User: The target is a DUF4911 domain-containing protein from Desulfobacterales: MSTRKSYYRINRNQICFVRFILEAYEGIALMRTINAKKGIIEIMTAPGCENDVDEILHSLSQSIKMIPINGEQYNDE

The starting binder is an antibody Fv: VH: EVQLVESGGGLVQPGGSLRLSCAASGFTFSTRHMSWVRQAPGKGLEWVSLITYNGRTLYADSVKGRFIISRDNSKNTLYLQMNSLRAEDTAVYYCAREKPLLKYSVWGQGTTVTVSS VL: DIQLTQSPSFLSASVGDRVTITCRASQGDNTFFAWYQQKPGKAPKLLIYGASSLQSGVPSRFSGSGSGTEFKLTISSLQPEDFATYYCQQGDFFLVVTFGQGTRLEIK

In silico complex, binder last:
């Protein structure tokens, strides 16, 4: 089983907000800032936690604009 | 089956103390945030406290300094120590499991606390 | 400090009616929103999360909408089992939670 990685563009001013929220869920999801100026973030999802993390991301998207992007070039595996 | 079962409610005098317990089963307790939510007779829901999976605590202003939330992950149990009780603390107290973000999809049946002379 | 105000506080309607309950928040940014149903003597039941997402097992006649500081719960065709009190709930990124005061829905 492997960690799922997904990528988003968000308002750069909201990176700290998203990080703070996800730190409460470090058992199932982790955030990495890929490009702070462009607002690009990576969300790593623990195996088997995909539904819970998708619900987190959906809830966040109701409060902030989260644009899914292709992040294959940022995958360091 | 996912279950939460509250216990420890009862009648107590103002200024007294009471400890509530919530026994959890059917899920991995140690990875979940947990909350207490109360409801006074004939009134609405009031969030009381949250404890994160790793032990950080938050309280509503109305109980801060008097109530202490805690958890024992080895026993799959959530606690609420209620001190300096007041008449306005009279309520049904629910244990609830947080599902990200800040939604409560699993609730216990509640335990009743009555603060009366 | 987040304040949630529901309107109306009380609503009487007939089976088959379309019903809308509104929740207004004092703050809208960096917050998360949900709706609950509570029947007498029972624990609350989650209906809607993320402002508009339907919780598993909830009938499709329930829907949520809104953003910012104003949110609505709609029941498209009221059924007899929908007699209940409805609560909105908001959480913020500091994990603080607030409930609205409730809307009691009675079926005529």
């Amino acid at each position: 089983m492997s960690t799922r990685k997904s990528y988003y563009r968000i308002n750069r001013n909201q990176i700290c907000f998203v990080r703070f929220i996800l730190e409460a869920y470090e058992g199932i999801a982790l955030m990495r800032t890929i490009n702070a100026k462009k607002g690009i973030i990576e969300i790593m999802t623990a195996p088997g936690c995909e539904n819970d993390v998708d619900e987190i991301l959906h809830s966040l998207s109701q409060s902030i604009k989260m644009i899914p992007i292709n992040g294959e070039q940022y995958n360091d595996e | 089956e996912v279950q939460l079962v509250e216990s420890g409610g009862g009648l107590v005098q103002p200024g007294g103390s009471l400890r509530l317990s919530c026994a959890a089963s059917g899920f991995t307790f140690s990875t979940r945030h947990m909350s207490w939510v109360r409801q006074a007779p004939g009134k609405g829901l009031e969030w009381v406290s949250l404890i994160t999976y790793n032990g950080r605590t938050l309280y509503a202003d109305s109980v801060k300094g008097r109530f202490i939330i805690s958890r024992d992950n080895s026993k799959n149990t959530l606690y609420l120590q209620m001190n300096s009780l007041r008449a306005e603390d009279t309520a049904v107290y629910y244990c609830a499991r947080e599902k990200p973000l800040l939604k409560y999809s699993v609730w216990g049946q509640g335990t009743t606390v009555t603060v009366s002379s | 400090d987040i304040q949630l105000t529901q309107s109306p506080s009380f609503l009487s309607a007939s089976v088959g009616d379309r019903v809308t309950i509104t929740c207004r928040a004092s703050q809208g940014d960096n917050t998360f929103f949900a709706w609950y149903q509570q029947k007498p003597g029972k624990a609350p039941k989650l209906l809607i999360y993320g402002a508009s997402s339907l919780q598993s097992g909830v009938p499709s006649r329930f829907s949520g909408s809104g953003s910012g500081t104003e949110f609505k719960l709609t029941i498209s065709s009221l059924q007899p089992e929908d007699f209940a009190t409805y609560y909105c709930q908001q959480g913020d990124f500091f994990l603080v939670v607030t409930f609205g005061q409730g809307t009691r829905l009675e079926i005529k």

What does the site look like?

Expert: It is mostly helical, with hydrophobic F17, F20, I21, Y25, I56 and L60 among polar residues such as D52, S59 and S63. The antibody meets it mainly through CDR-H1, CDR-H3, CDR-L1 and CDR-L3. Numbering is sequential along each chain; binder residues are marked heavy-chain or light-chain, and unmarked ones are the target's. All structures and binding effects here are computed, not measured.

User: With the starting design as the current lead, how does light-chain G50T/S53N alter the interaction?

Expert: The predicted interaction is essentially unaltered, so the lead stays. In CDR-L2, light-chain T50 adds a hydrogen bond to S59, and light-chain N53 keeps the one to H58. Heavy-chain L101 loses S59 and L60, however, so gains and losses may cancel.

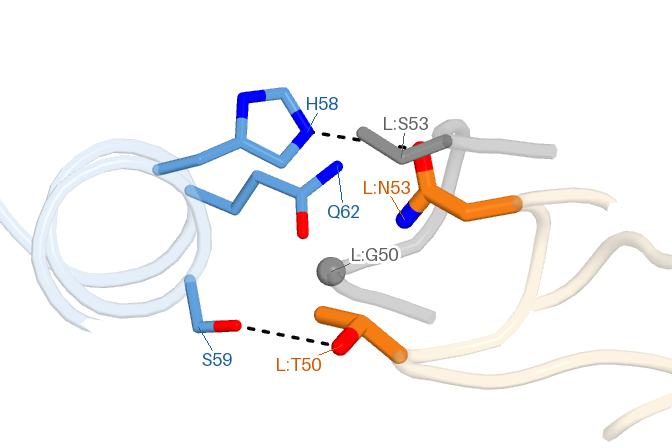
Light-chain G50T/S53N near target H58, S59 and Q62, with old side chains gray, new ones orange and target residues blue. In every panel, a dashed line is a polar contact in that particular model; the text goes by what most predictions agree on, which may be fewer bonds.

User: Does light-chain A51H improve recognition of the target?

Expert: No, predicted recognition is about the same. The CDR-L2 histidine rests against Q62, which alanine only grazes, but light-chain F32 loses F17. The candidate is set aside.

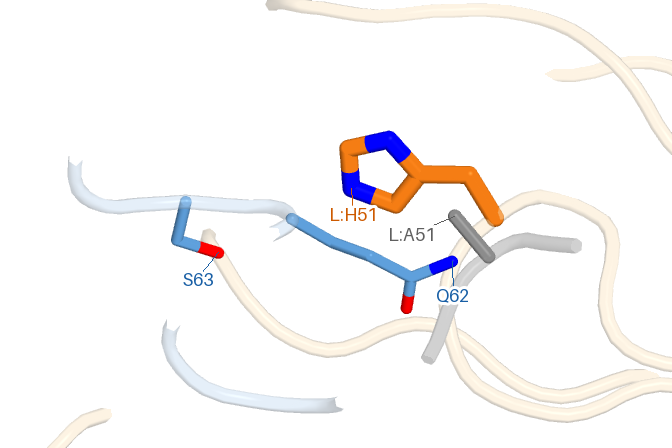
Light-chain A51H beside target Q62 and S63.

User: Can heavy-chain P100Q with light-chain F93M out-bind the current lead?

Expert: No, it is predicted to fall short. In the lead, heavy-chain P100 in CDR-H3 sits against Y25 and I56, and light-chain F93 in CDR-L3 covers F17, F20 and I21. The candidate has no reliable modelled placement, and neither substitution can be blamed alone.

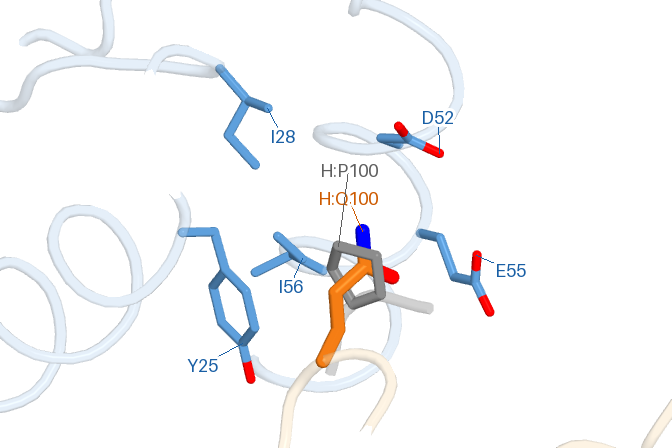
Heavy-chain P100Q with target Y25, D52 and I56.

User: What does light-chain F93V do to the interaction?

Expert: It leaves the computed interaction roughly unchanged and is not kept. Valine still reaches F17, F20 and I21, so a smaller hydrophobic side chain seems adequate in this lead.

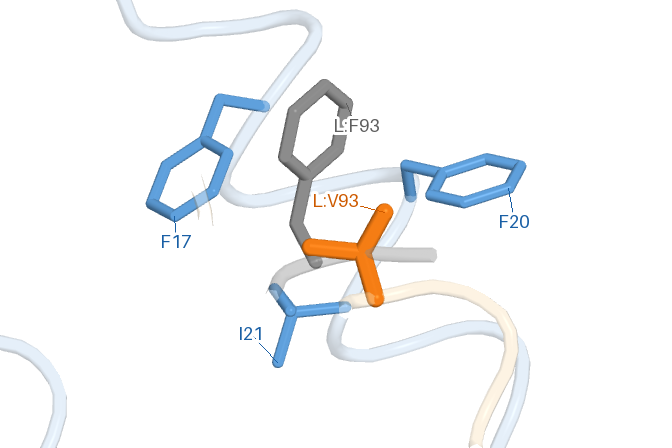
Light-chain F93V with target F17, F20 and I21.

User: Is the target recognized better with heavy-chain H33N?

Expert: Yes, predicted recognition improves, and this becomes the current lead. The CDR-H1 histidine lies against A24 and Y25 and hydrogen-bonds to the A24 backbone, whereas asparagine hardly reaches either. Meanwhile, heavy-chain Y53 gains A24, and light-chain F93 trades F20 for L60 and S63. The smaller residue may let neighboring loops settle more favorably.

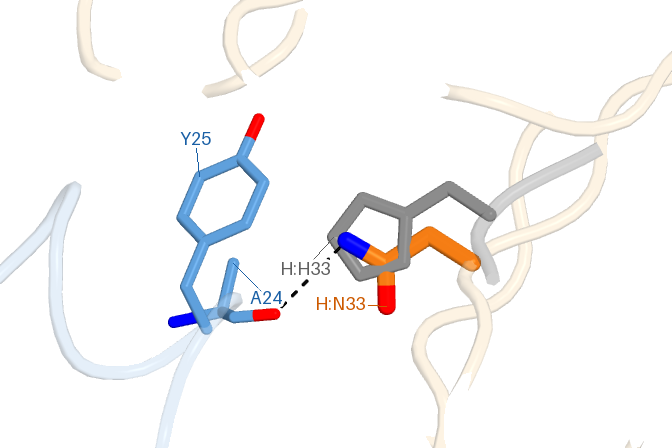
Heavy-chain H33N beside target A24 and Y25.

User: Can heavy-chain R56S beat this lead?

Expert: No, it is expected to bind less well. The CDR-H2 arginine lies against F20, while serine makes no lasting contact, probably because it is too short to reach the ring.

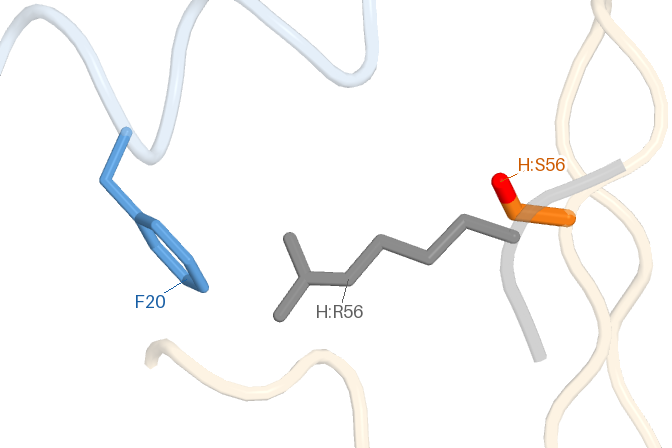
Heavy-chain R56S near target F20.

User: How does light-chain F93L affect the interaction?

Expert: The predicted interaction is diminished. Leucine keeps F17 and I21 and picks up F20, but gives up L60 and S63. Valine ties in the earlier lead, where phenylalanine does not reach those residues, so the ring may matter more now that it spans the site.

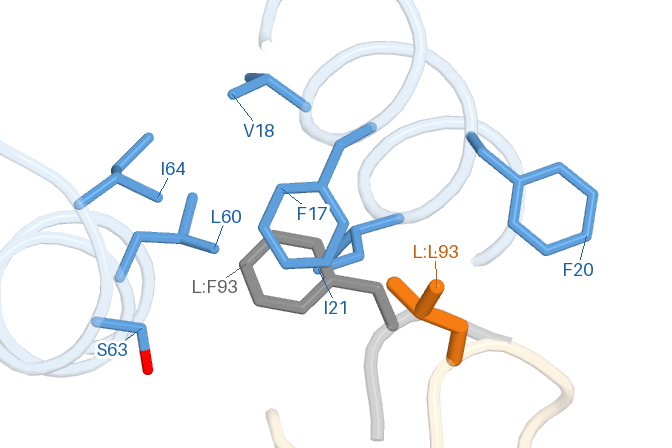
Light-chain F93L among target F17, F20, I21, L60 and S63.

User: Does light-chain N30P confer better recognition?

Expert: No, modelled recognition worsens. The backbone of this CDR-L1 residue hydrogen-bonds to S63 in the lead. Proline touches S63 but loses the bond, plausibly because it has no backbone NH and restricts the loop's shape.

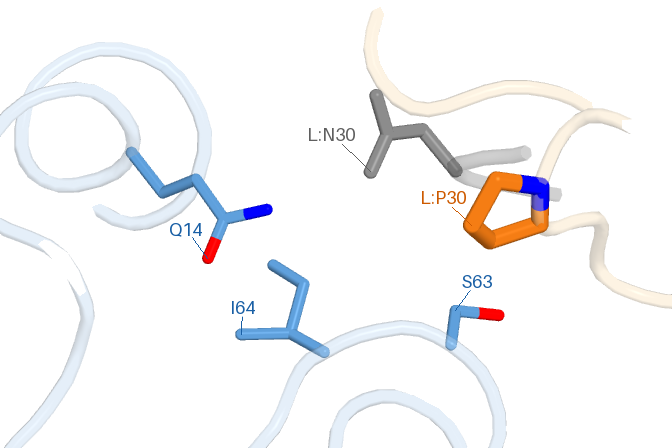
Light-chain N30P with target Q14, S63 and I64.

User: Can heavy-chain L101P with light-chain N30Y out-bind the current lead?

Expert: Yes, it is predicted to, and both substitutions carry forward. Light-chain Y30 keeps the backbone bond to S63, hydrogen-bonds to Q14 and lies against F17, S63 and I64. In CDR-H3, heavy-chain P101 retains Y25, I56 and S59 but gives up leucine's reach to I21 and L60. The salt bridge from heavy-chain R32 to D52 also goes. The tyrosine's contacts are suggestive, but the pair shares the credit.

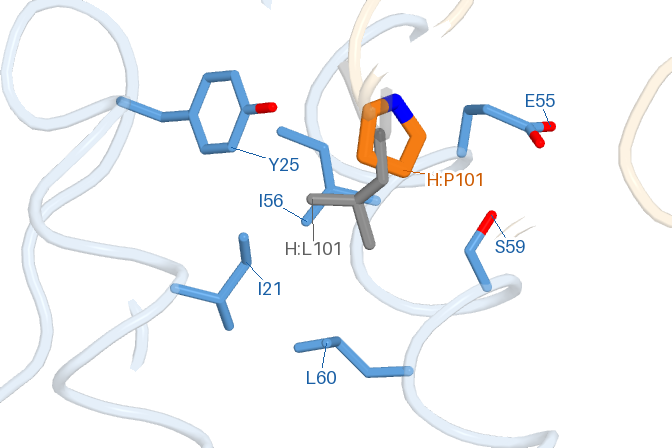
Heavy-chain L101P with target I21, Y25, I56, S59 and L60.

User: What is the effect of light-chain F32H?

Expert: The predicted interaction is greatly diminished. This CDR-L1 phenylalanine covers I21, S59 and L60, whereas histidine offers only a backbone hydrogen bond with S59. Light-chain Y30 also loses Q14 and I64. A smaller, polar ring seems a poor match for this hydrophobic patch.

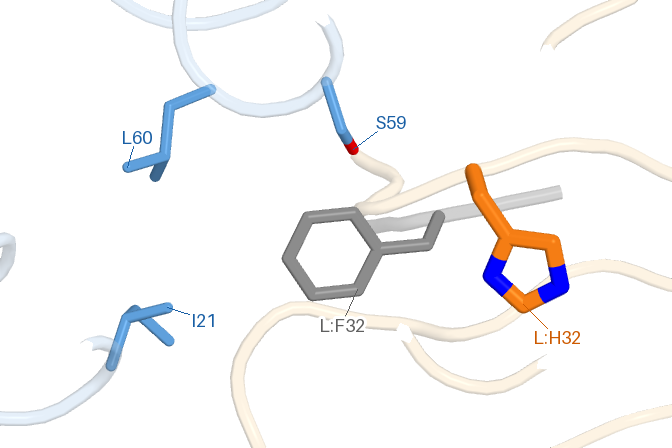
Light-chain F32H beside target I21, S59 and L60.

User: Does heavy-chain L102M with light-chain F94Q improve recognition?

Expert: No, computed recognition is far worse. Heavy-chain residue 102 in CDR-H3 only brushes Y25 either way. In CDR-L3, light-chain F94 lies against F17 and F20, while glutamine merely skims I21. Lost aromatic packing is the likelier cause, though the substitutions are not tested separately.

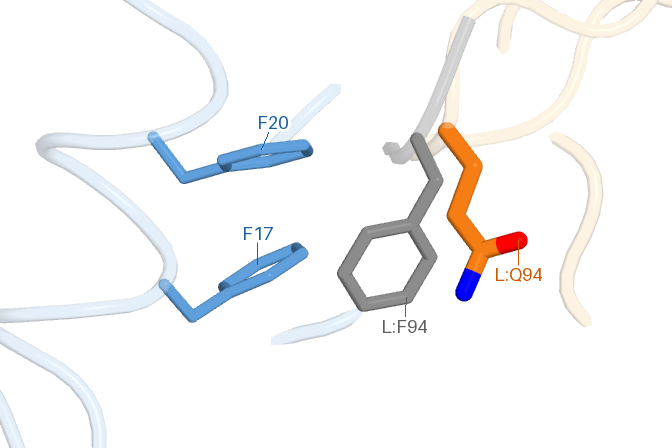
Light-chain F94Q with target F17 and F20.

User: Can light-chain Y30Q outdo the current lead?

Expert: No, it is predicted to fall far short. Glutamine keeps F17 but loses the hydrogen bonds to Q14 and S63 and the contact with I64. This single substitution shows that the lead depends on the tyrosine, probably because it combines a broad ring with a hydrogen-bonding tip.

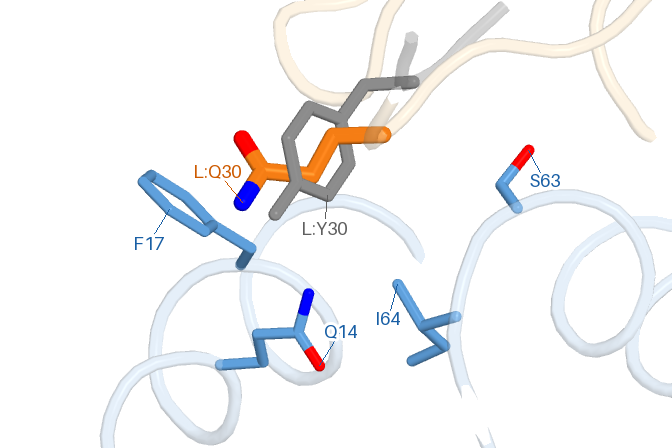
Light-chain Y30Q among target Q14, F17, S63 and I64.

User: How does heavy-chain P100Y change the interaction?

Expert: The predicted interaction is much weaker. Proline fits against Y25 and I56, but the tyrosine candidate cannot be placed with confidence, so there are no new contacts to interpret. Proline's compactness or rigidity may matter, which would also fit the earlier glutamine candidate.

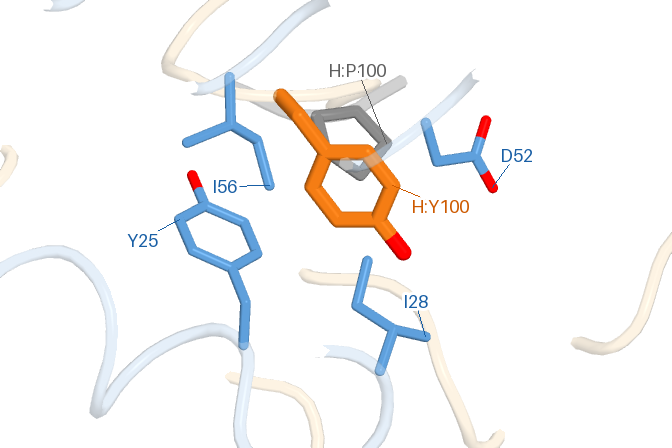
Heavy-chain P100Y near target Y25, I28, D52 and I56.

User: Does light-chain A51N/L95F give better recognition?

Expert: No, expected recognition drops sharply. Light-chain residue 51 makes no steady contact either way. In CDR-L3, light-chain F95 extends leucine's contact with A24 to Y25, but heavy-chain P101 loses Y25, light-chain Y30 its bond to Q14, and light-chain F32 its contact with I21. The ring may displace its neighbors, though its effect is not isolated.

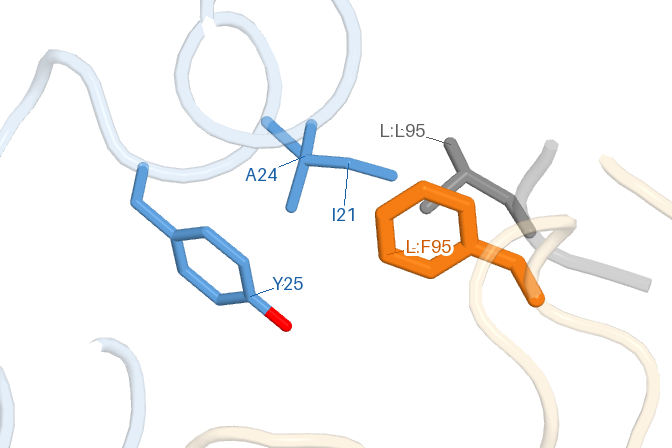
Light-chain L95F with target I21, A24 and Y25.

User: Can light-chain F93Y out-bind the current lead?

Expert: No, the prediction is a tie, and phenylalanine stays. Tyrosine preserves the contacts with F17, I21 and L60, adding I64 and a hydrogen bond to the L60 backbone. The cost of removing water from its hydroxyl may offset that bond.

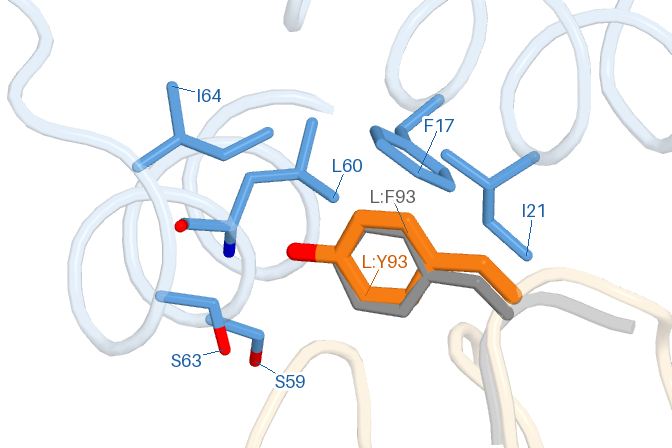
Light-chain F93Y among target F17, I21, L60 and I64.

User: What does heavy-chain Y53I do to the interaction?

Expert: The predicted interaction is enhanced, making this the current lead. The CDR-H2 tyrosine lies along A24, Y25, E26 and G27, while isoleucine nestles against Y25 and I28. Heavy-chain N54 gains a hydrogen bond to E26, and heavy-chain R32 regains its salt bridge with D52, although heavy-chain P101 loses Y25. The branched side chain may suit I28 while leaving E26 free for a polar partner.

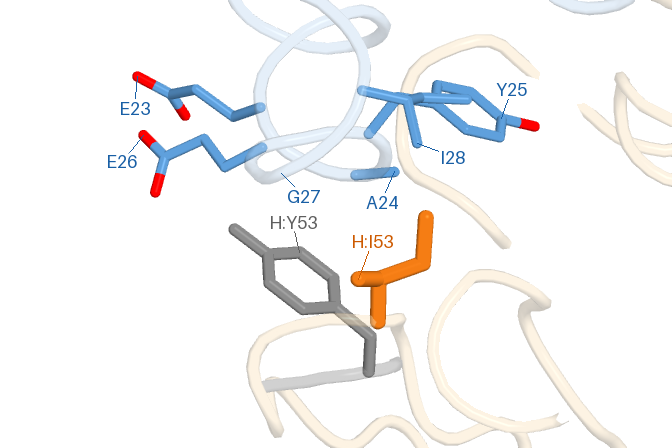
Heavy-chain Y53I beside target Y25, E26, G27 and I28.

User: Does light-chain F93E improve recognition?

Expert: No, predicted recognition worsens. Glutamate touches F17, F20 and I21 but loses L60 and S63. The binder shifts, forming hydrogen bonds elsewhere but pulling heavy-chain I53 off Y25 and I28. A charge is probably unwelcome among these hydrophobic residues.

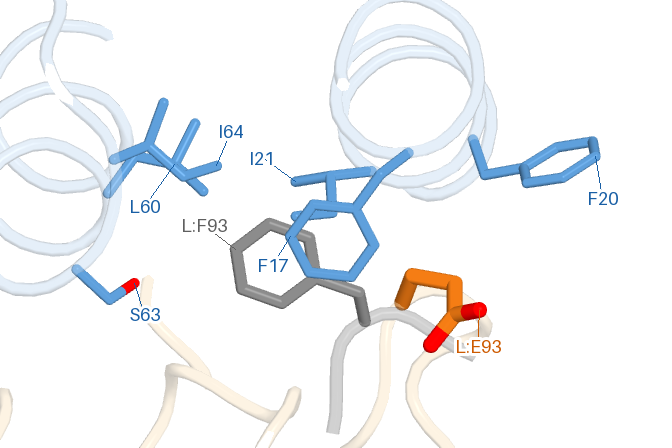
Light-chain F93E among target F17, F20, I21, L60 and S63.

User: Can light-chain L95F/V97F beat the current lead?

Expert: No, it falls far short in the predictions. Light-chain F95 spreads beyond A24 to F20, I21 and Y25, while light-chain residue 97, also in CDR-L3, has no lasting target contact before or after. Heavy-chain I53 loses I28, and light-chain F93 loses S63. Crowding at light-chain position 95 would fit both candidates with this ring, but each carries another substitution.

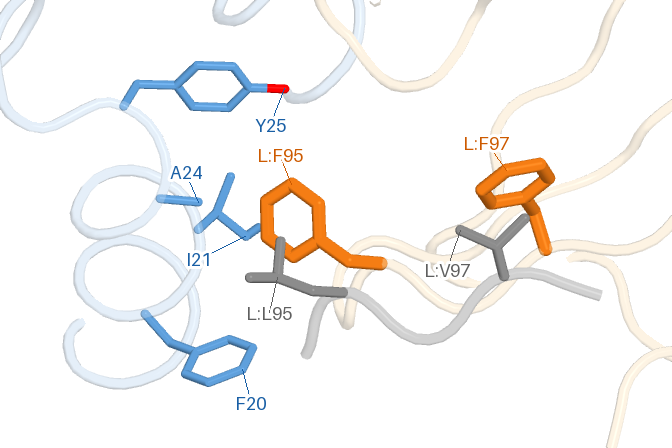
Light-chain L95F/V97F with target F20, I21, A24 and Y25.

User: Which design comes out best overall?

Expert: The one with heavy-chain H33N/Y53I/L101P and light-chain N30Y. Its interface is modelled with confidence, and it is predicted to bind far better than the starting design.

Its sequence is: VH: EVQLVESGGGLVQPGGSLRLSCAASGFTFSTRNMSWVRQAPGKGLEWVSLITINGRTLYADSVKGRFIISRDNSKNTLYLQMNSLRAEDTAVYYCAREKPPLKYSVWGQGTTVTVSS VL: DIQLTQSPSFLSASVGDRVTITCRASQGDYTFFAWYQQKPGKAPKLLIYGASSLQSGVPSRFSGSGSGTEFKLTISSLQPEDFATYYCQQGDFFLVVTFGQGTRLEIK

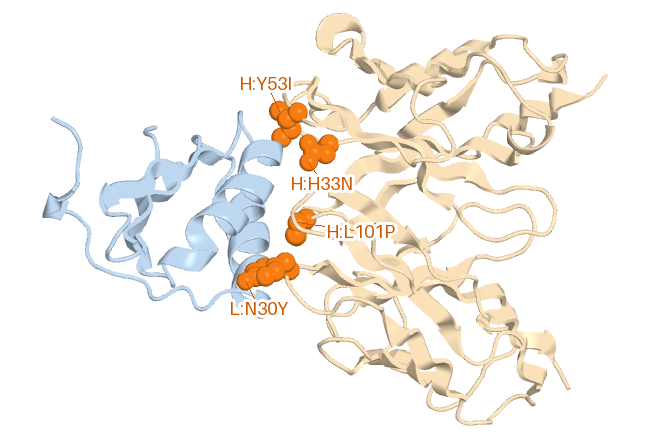
The whole final complex, with the target pale blue, the binder pale orange and side chains that differ from the start as orange spheres.

User: What does this target want from a binder?

Expert: The predictions favor light-chain aromatics over the hydrophobic surface formed by F17, F20, I21 and L60. Light-chain Y30 also hydrogen-bonds to Q14 and S63, light-chain F32 covers I21 and L60, and light-chain position 93 takes phenylalanine or tyrosine. Light-chain F94 covers F17 and F20, though its evidence comes from a paired substitution.

Around A24, Y25 and I28, they favor more compact side chains: heavy-chain N33, I53 and P100, and probably light-chain L95. Heavy-chain P101 belongs to the best design, but its own contribution is unknown. Polar partners complete the interface, with heavy-chain R32 meeting D52, heavy-chain N54 meeting E26 and heavy-chain E98 meeting Y25.

They disfavor proline or glutamine at light-chain position 30, histidine at light-chain position 32, and leucine or glutamate at light-chain position 93. Shortening heavy-chain R56 to serine also hurts, as does a bulky ring at heavy-chain position 100 and possibly at light-chain position 95. Extra CDR-L2 contacts bring no predicted gain, and a new contact seems worth little if it unseats those already in place.